Biochemist: The target is a rhodanese-like domain-containing protein from Actinomycetota.

Target sequence: MALTEGRDIQVLDCRDPQEWAAGHIDGSVHCYVPDIRDGFPDEIDRTEPVWVVCRTGNRASIAAGILEGLGVDIVVVSKGGVPDLVS

Starting minibinder: SRVRFIDEGGLAALLYRFFRAVGRNPELRELVLELARQFSEEEKRNAFRVAERYFGRGDVPRITEEDLRGFDILARLAESPEIAELIRNQ

The two are predicted to dock like this:
Amino acid sequence: MALTEGRDIQVLDCRDPQEWAAGHIDGSVHCYVPDIRDGFPDEIDRTEPVWVVCRTGNRASIAAGILEGLGVDIVVVSKGGVPDLVS
Amino acid sequence: SRVRFIDEGGLAALLYRFFRAVGRNPELRELVLELARQFSEEEKRNAFRVAERYFGRGDVPRITEEDLRGFDILARLAESPEIAELIRNQ
């Protein structure tokens, strides 16, 4: 029942560039919150779920609103932040 | 477009609901002003204007570093038990 060959999950890391450079989830896509509207990453498929992460959830909540306005079909805000996921 | 939270009772979900509510509901803004003692009235009203610009309109506005500070003020208000309870009871 559990699928081990599911599709790759799209993870958008909305932290600042210094946080990104210091360490991030392998395979995640970086776009700092102020850059999302005008610089939305082309590699993200808006018709598939986008997981949004930051350090604690604050910036991810803002980013979720931006993504909703850009027409992303499903935005999933992670419970844990990047420090929890990479450690 | 749907926004979902892994933890519906968590901080991120509370903040998203708060930002959206104060961005869309002038009566709620006035209730928050009455309850919140942190920050000056001007600071709170400026933060509400940021939320309104972002969640209360049909467009996706360009967000700035100054706008992020406005959201930081709102996040700190939502940490107050009275405000958190208000949000949950809406």

Structural biologist: Every structure and outcome here is a prediction, with no measured affinity behind it.

Biochemist: What happens with isoleucine in place of Pro61, in a binder loop?

Structural biologist: The mutant ranks far lower than the starting design, and its position on the target becomes uncertain. Pro61 only grazes the target's Arg37, so lost contact explains little. Proline restricts the backbone and may hold this loop in shape.

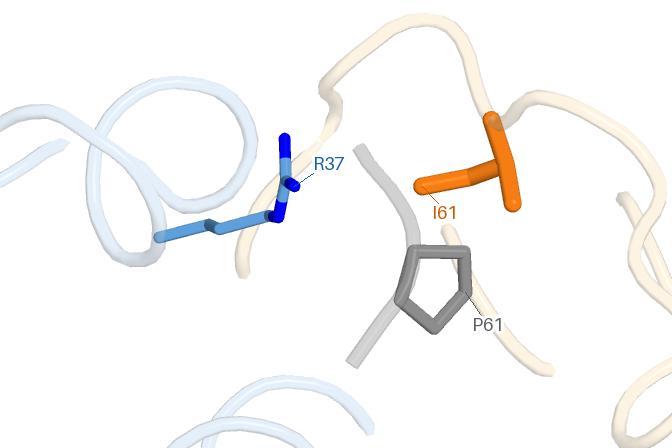
Isoleucine in place of Pro61, overlaid on the earlier pose near Arg37, with the old side chain gray, the new one orange and target residues blue. Here and below, any dashes link polar atoms that lie close in one sampled model; the text goes by what most predictions agree on, which may be fewer bonds.

Biochemist: And glycine in place of Leu11 with glutamine in place of Phe19, both in the binder's first helix?

Structural biologist: Predicted binding is weaker. Leu11 brushes the target's Asn58, while glycine makes no consistent contact. Phe19 rests against the target's Ile62, while glutamine only skims it and Ser61. Losing hydrophobic surface could matter, as could glycine's tendency to loosen helices.

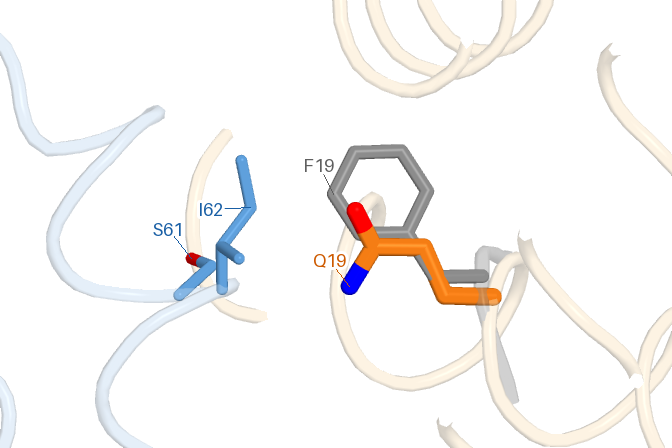
Glutamine in place of Phe19, with the target's Ser61 and Ile62.

Biochemist: What about tyrosine in place of Leu15, in that helix, plus methionine in place of Ile63, in the loop?

Structural biologist: This mutant ranks higher and becomes the running best. Tyr15 keeps leucine's contact with the target's Asn58 and also reaches Gly57. Met63 stays against the target's Val33 and Pro34 but trades Ile66 for Ile62. A broader ring and a flexible nonpolar chain may each fit better, though their contributions can't be separated.

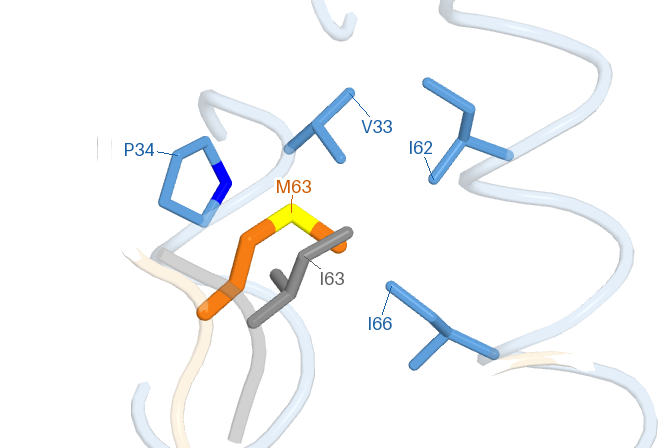
Methionine in place of Ile63, with the target's Val33, Pro34, Ile62 and Ile66.

Biochemist: From there, how does the fourth helix take aspartate in place of Phe71 and asparagine in place of Asp72?

Structural biologist: The calculation strongly disfavors the pair. Phe71 lies against the target's Ile62, a contact aspartate loses, while position 72 stays at the edge of the target's Asn58. The binder's Tyr54 picks up Ile62, but its Arg62 loses a salt bridge to the target's Asp38. A charge probably suits this hydrophobic spot poorly.

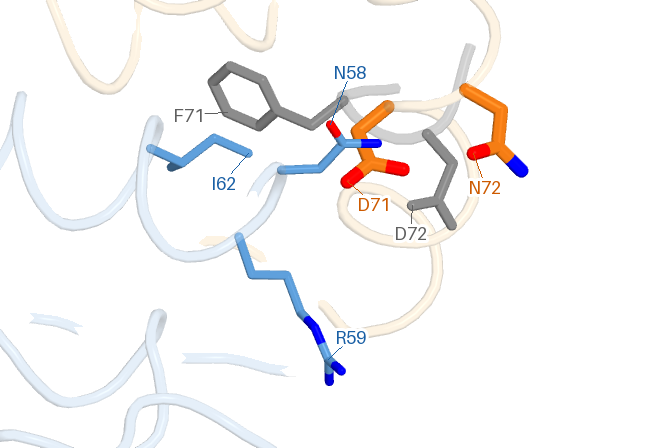
Aspartate in place of Phe71 and asparagine in place of Asp72, with the target's Asn58, Arg59 and Ile62.

Biochemist: Near the binder's N-terminus, what of aspartate in place of Val3 and asparagine in place of Asp7?

Structural biologist: Predicted binding is much weaker, with no reliable placement of the binder. In the running best, Val3 sits on the first strand against the target's Ala64 and Glu68, and Asp7 lightly meets the target's Lys79. Aspartate could repel Glu68, while asparagine gives up any charge attraction to Lys79. Either might contribute.

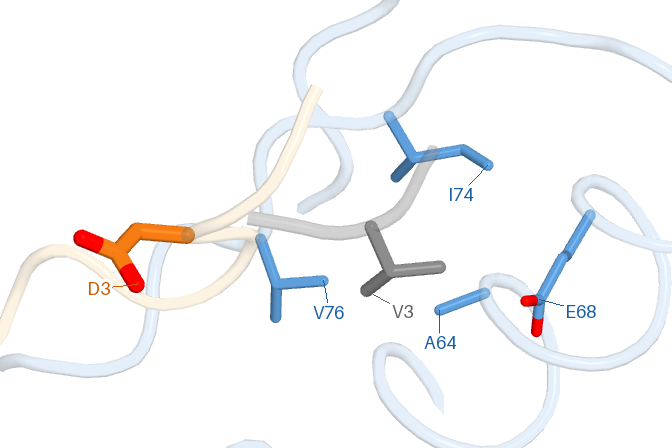
Aspartate in place of Val3, overlaid on the earlier pose, with the target's Ala64, Glu68, Ile74 and Val76.

Biochemist: Suppose the binder has arginine in place of Met63.

Structural biologist: That ranks far lower. Methionine nestles among the target's Val33, Pro34 and Ile62, whereas arginine finds no lasting contact. The binder's Val60 also loses its backbone hydrogen bond to the target's Arg37, and the salt bridge to Asp38 goes. This nonpolar patch seems to reject the charge, unsettling the loop.

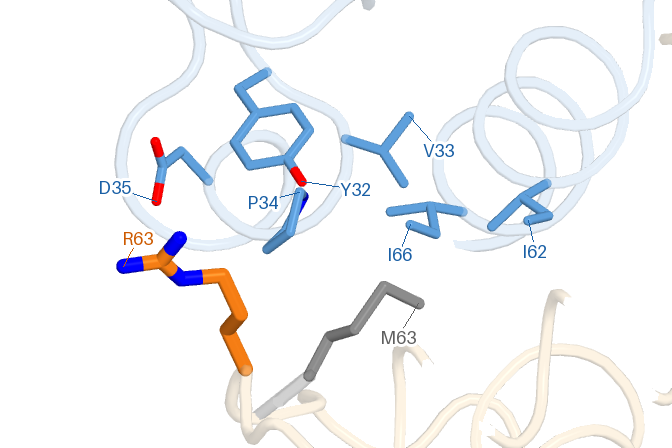
Arginine in place of Met63, with target residues including Val33, Pro34 and Ile62.

Biochemist: And alanine in place of Met63, with lysine in place of Glu65 in the fourth helix?

Structural biologist: Together they are predicted to be strongly deleterious. Of methionine's partners on the target, alanine retains only Pro34. Position 65 just brushes the target's Tyr32 with either side chain. An underfilled hydrophobic patch is plausible, although the charge reversal may matter too.

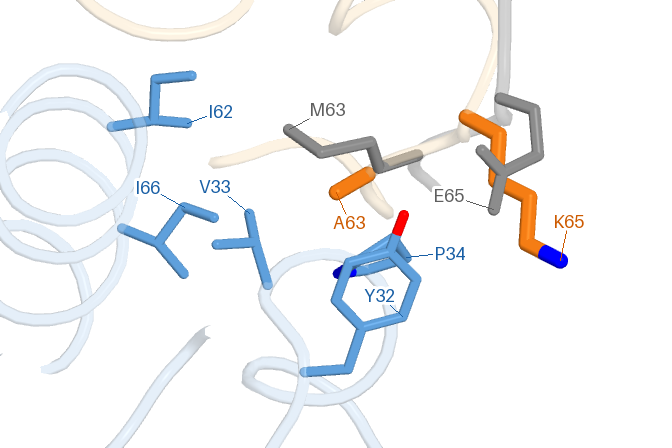
Alanine in place of Met63 and lysine in place of Glu65, with target residues including Tyr32, Val33, Pro34 and Ile62.

Biochemist: How about isoleucine in place of Phe5 on the strand, and valine in place of Ala12 in the first helix?

Structural biologist: The mutant falls far below the running best. Phe5 leans on the target's Val76, and isoleucine doesn't sustain that contact. Val12 keeps alanine's contact with the target's Gly57 and its backbone hydrogen bond to Ser61. The missing ring is the visible loss, but valine's extra bulk could also be costly.

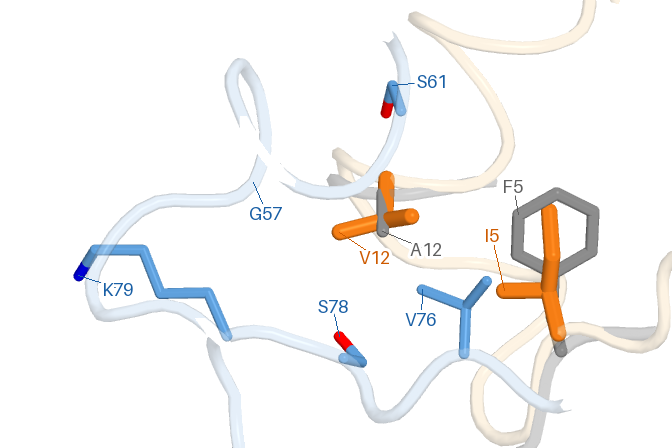
Valine in place of Ala12 and isoleucine in place of Phe5, with target residues including Gly57, Ser61 and Val76.

Biochemist: What comes of phenylalanine in place of Ile6, just past the strand, and alanine in place of Tyr16, in the first helix?

Structural biologist: Predicted binding is far weaker, and no dependable pose emerges. Ile6 normally fits against the target's Trp51, Val75 and Val77, with its backbone bonded to Val76. Tyr16 covers the target's Ala64 and hydrogen-bonds to Glu68. The pair may crowd one site while leaving a gap at the other.

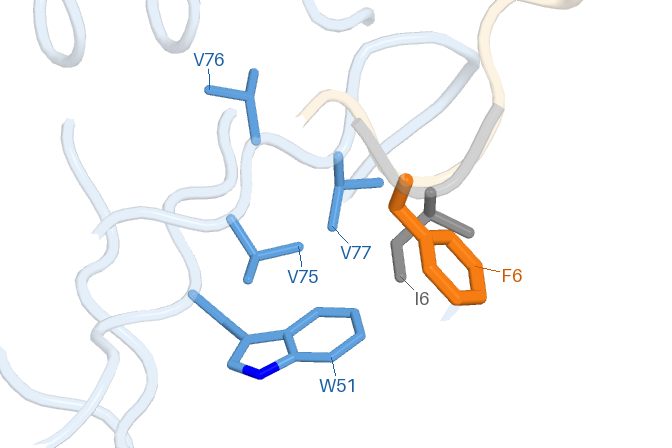
Phenylalanine in place of Ile6, with the target's Trp51, Val75, Val76 and Val77.

Biochemist: Consider phenylalanine in place of Tyr16 and phenylalanine in place of Tyr54, the latter in the third helix.

Structural biologist: The calculation favors this mutant, making it the running best. Phe16 gives up the hydrogen bond to the target's Glu68 but lies against Ser61 as well as Ala64, suggesting that the ring matters more than the hydroxyl. Position 54 has no persistent target contact before or after, so contacts can't explain any share it has in the gain.

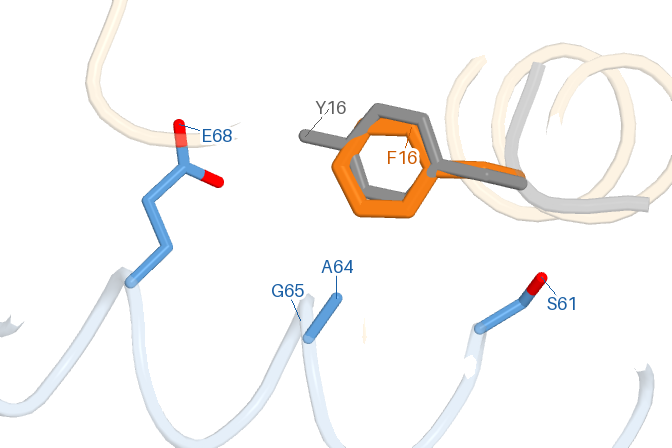
Phenylalanine in place of Tyr16, with the target's Ser61, Ala64, Gly65 and Glu68.

Biochemist: On that background, what does histidine in place of Ala12 do?

Structural biologist: It ranks far lower, leaving the binding arrangement in doubt. Ala12 tucks against the target's Gly57 and Ser78, close enough for its backbone to hydrogen-bond with Ser61. There is probably little room for a ring, which is consistent with the poor showing of the mutant containing Val12.

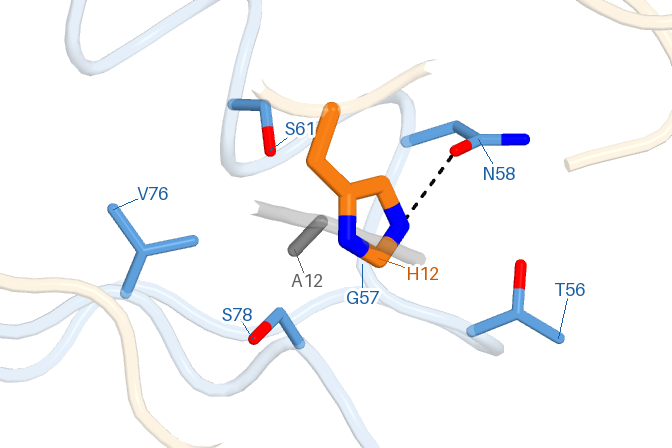
Histidine in place of Ala12, with target residues including Gly57, Ser61 and Ser78.

Biochemist: And leucine in place of Phe71?

Structural biologist: That replacement is predicted to be highly deleterious, and the binder can't be placed with confidence. Leucine is nonpolar too, so hydrophobicity alone seems insufficient. The ring's shape may matter against the target's Ile62 or within the binder itself.

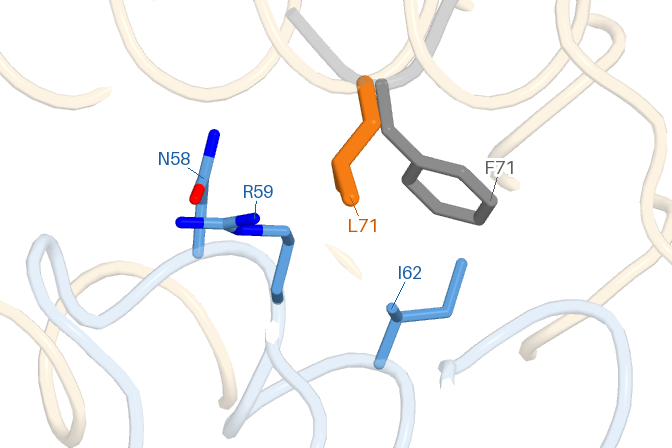
Leucine in place of Phe71, with the target's Asn58, Arg59 and Ile62.

Biochemist: What if isoleucine in place of Phe5 comes with valine in place of Ala75, in the fourth helix?

Structural biologist: Predicted binding is much weaker, and the pose is unresolved. In the running best, Phe5 meets the target's Val76, while Ala75 only grazes Asn58. Both mutants with Ile5 fare badly, which casts suspicion on it, but each has another replacement, and valine is a poorer helix former than alanine.

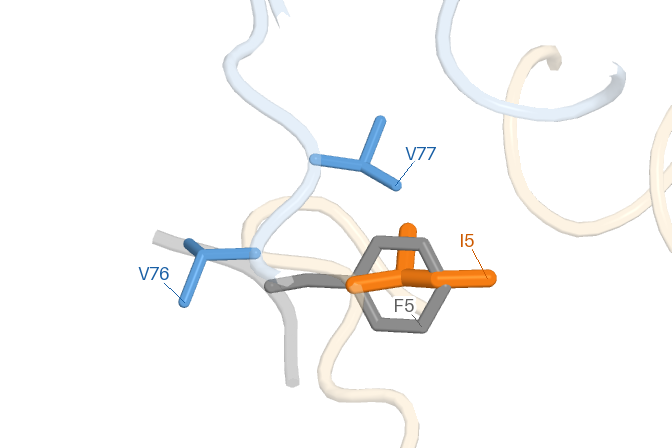
Isoleucine in place of Phe5, with the target's Val76 and Val77.

Biochemist: How does asparagine in place of Asp72 fare alone?

Structural biologist: It is predicted to be about neutral, and the running best stands. Either side chain hydrogen-bonds to the target's Asn58 here, so the charge appears dispensable. That points toward Asp71 as the problem in the earlier pair, although the background has since changed.

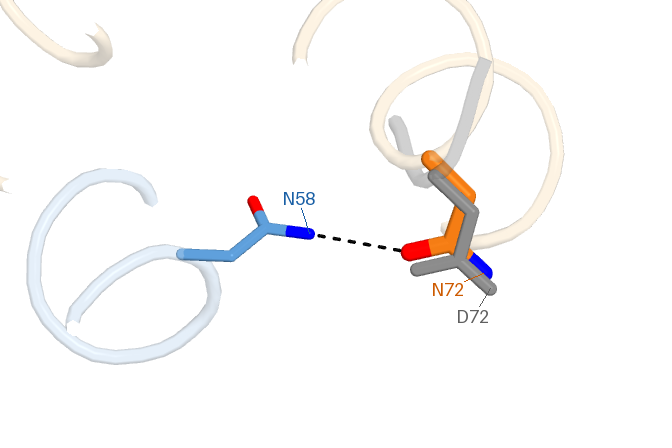
Asparagine in place of Asp72, with the target's Asn58.

Biochemist: What about restoring leucine in place of Tyr15 and isoleucine in place of Met63?

Structural biologist: The mutant ranks lower. Leu15 keeps the target's Asn58 but loses Gly57, and Ile63 keeps the target's Val33 and Pro34 but loses Ile62. The binder's Phe19 gains contact with the target's Ser61, apparently without compensating. This supports Tyr15 and Met63 as a pair, still without separating them.

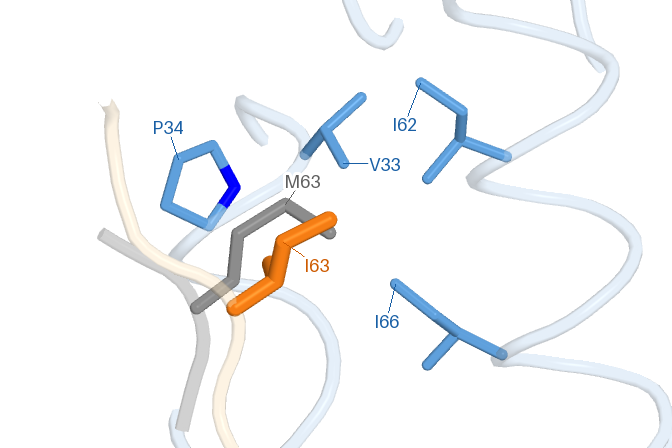
Isoleucine in place of Met63, with the target's Val33, Pro34, Ile62 and Ile66.

Biochemist: And leucine in place of Phe55, in the third helix, with valine in place of Phe71?

Structural biologist: The calculation disfavors them. Leu55 still meets the target's Ile62 and Gly65, and Val71 keeps Ile62 while adding Asn58. Elsewhere, the binder's Phe54 gains the target's Ile66, but Ala12 loses Gly57. Smaller side chains may cover the same surface less fully, though the contacts don't explain why this suffers less than Leu71 alone.

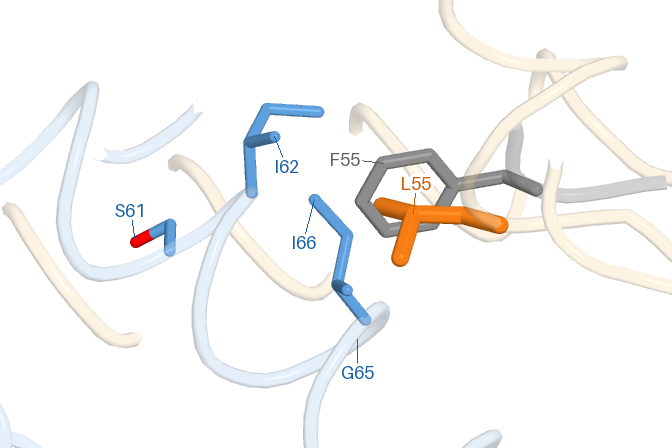
Leucine in place of Phe55, with the target's Ser61, Ile62, Gly65 and Ile66.

Biochemist: What does tyrosine in place of Phe19 give?

Structural biologist: Predicted binding is stronger, and this becomes the running best. The ring stays against the target's Ile62, and the residue now hydrogen-bonds to Asn58, presumably through its hydroxyl. Unlike the earlier glutamine, tyrosine supplies a polar group while preserving the hydrophobic contact, which likely explains the gain.

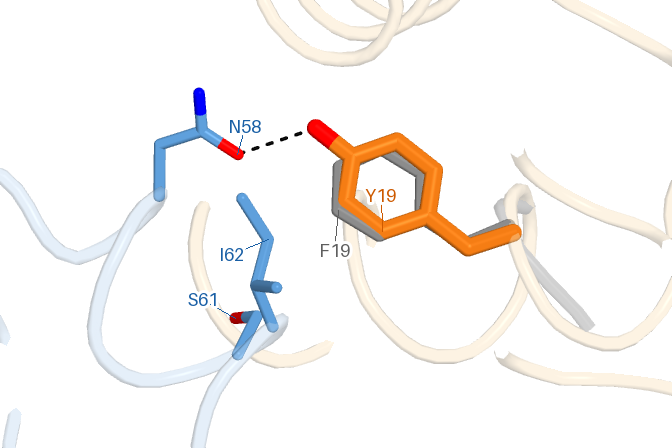
Tyrosine in place of Phe19, with the target's Asn58, Ser61 and Ile62.

Biochemist: And alanine in place of the binder's Arg62, in the loop?

Structural biologist: It ranks about the same and isn't kept. Arginine forms a salt bridge with the target's Asp38 but also sits near the positively charged Arg37, which alanine merely skims. Removing both attraction and repulsion may roughly balance. The binder's first strand also shifts its modelled backbone pairing toward the target's Ile74 and Val76, with no evident net effect.

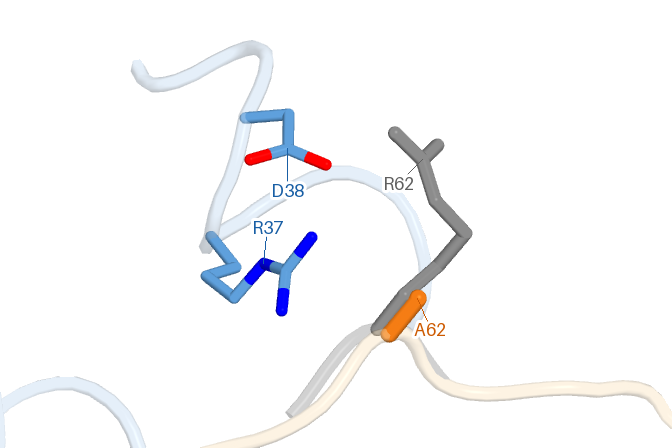
Alanine in place of Arg62, with the target's Arg37 and Asp38.

Biochemist: Which design is best overall?

Structural biologist: The one carrying Tyr15, Phe16, Tyr19, Phe54 and Met63. It ranks far higher than the start, and its interface is confidently predicted.

Final sequence: SRVRFIDEGGLAALYFRFYRAVGRNPELRELVLELARQFSEEEKRNAFRVAERFFGRGDVPRMTEEDLRGFDILARLAESPEIAELIRNQ

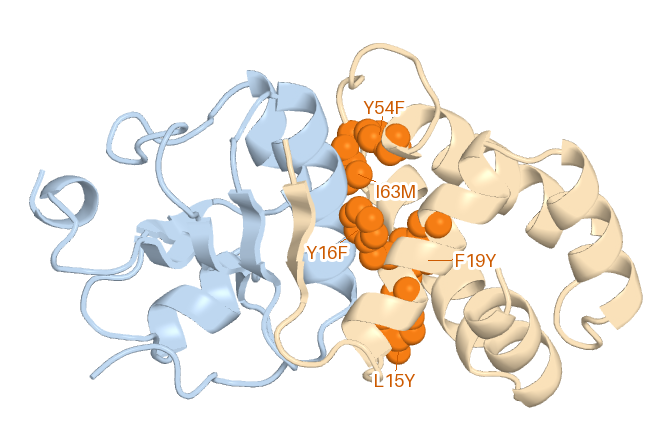
The whole final complex, with the target pale blue, the binder pale orange and side chains that differ from the start as orange spheres.

Biochemist: So what does this target want from a binder?

Structural biologist: The predictions favor a binder strand paired with the target's backbone from Asp73 to Val77, alongside nonpolar cover for the helix around the target's Ile62. In and just beyond that binder strand, they support keeping Val3, Phe5 and Ile6, though all were changed only in pairs.

In the binder's first helix, they favor a small residue at 12, close to the target's Gly57 and Ser61, and aromatic rings at 15, 16 and 19. Tyr19 is the clearest individual gain, combining contact with the target's Ile62 and a hydrogen bond to Asn58. Around that same Ile62, they favor the binder's Phe71, probably Phe55, and a sizeable nonpolar residue such as methionine at 63 that also reaches the target's Val33 and Pro34. Pro61 is worth keeping, perhaps for loop shape.

The binder's charges at 62 and 72 look optional. What the predictions argue against is putting charges on the hydrophobic patches, adding bulk at 12, or trading the interface's aromatic rings for smaller side chains.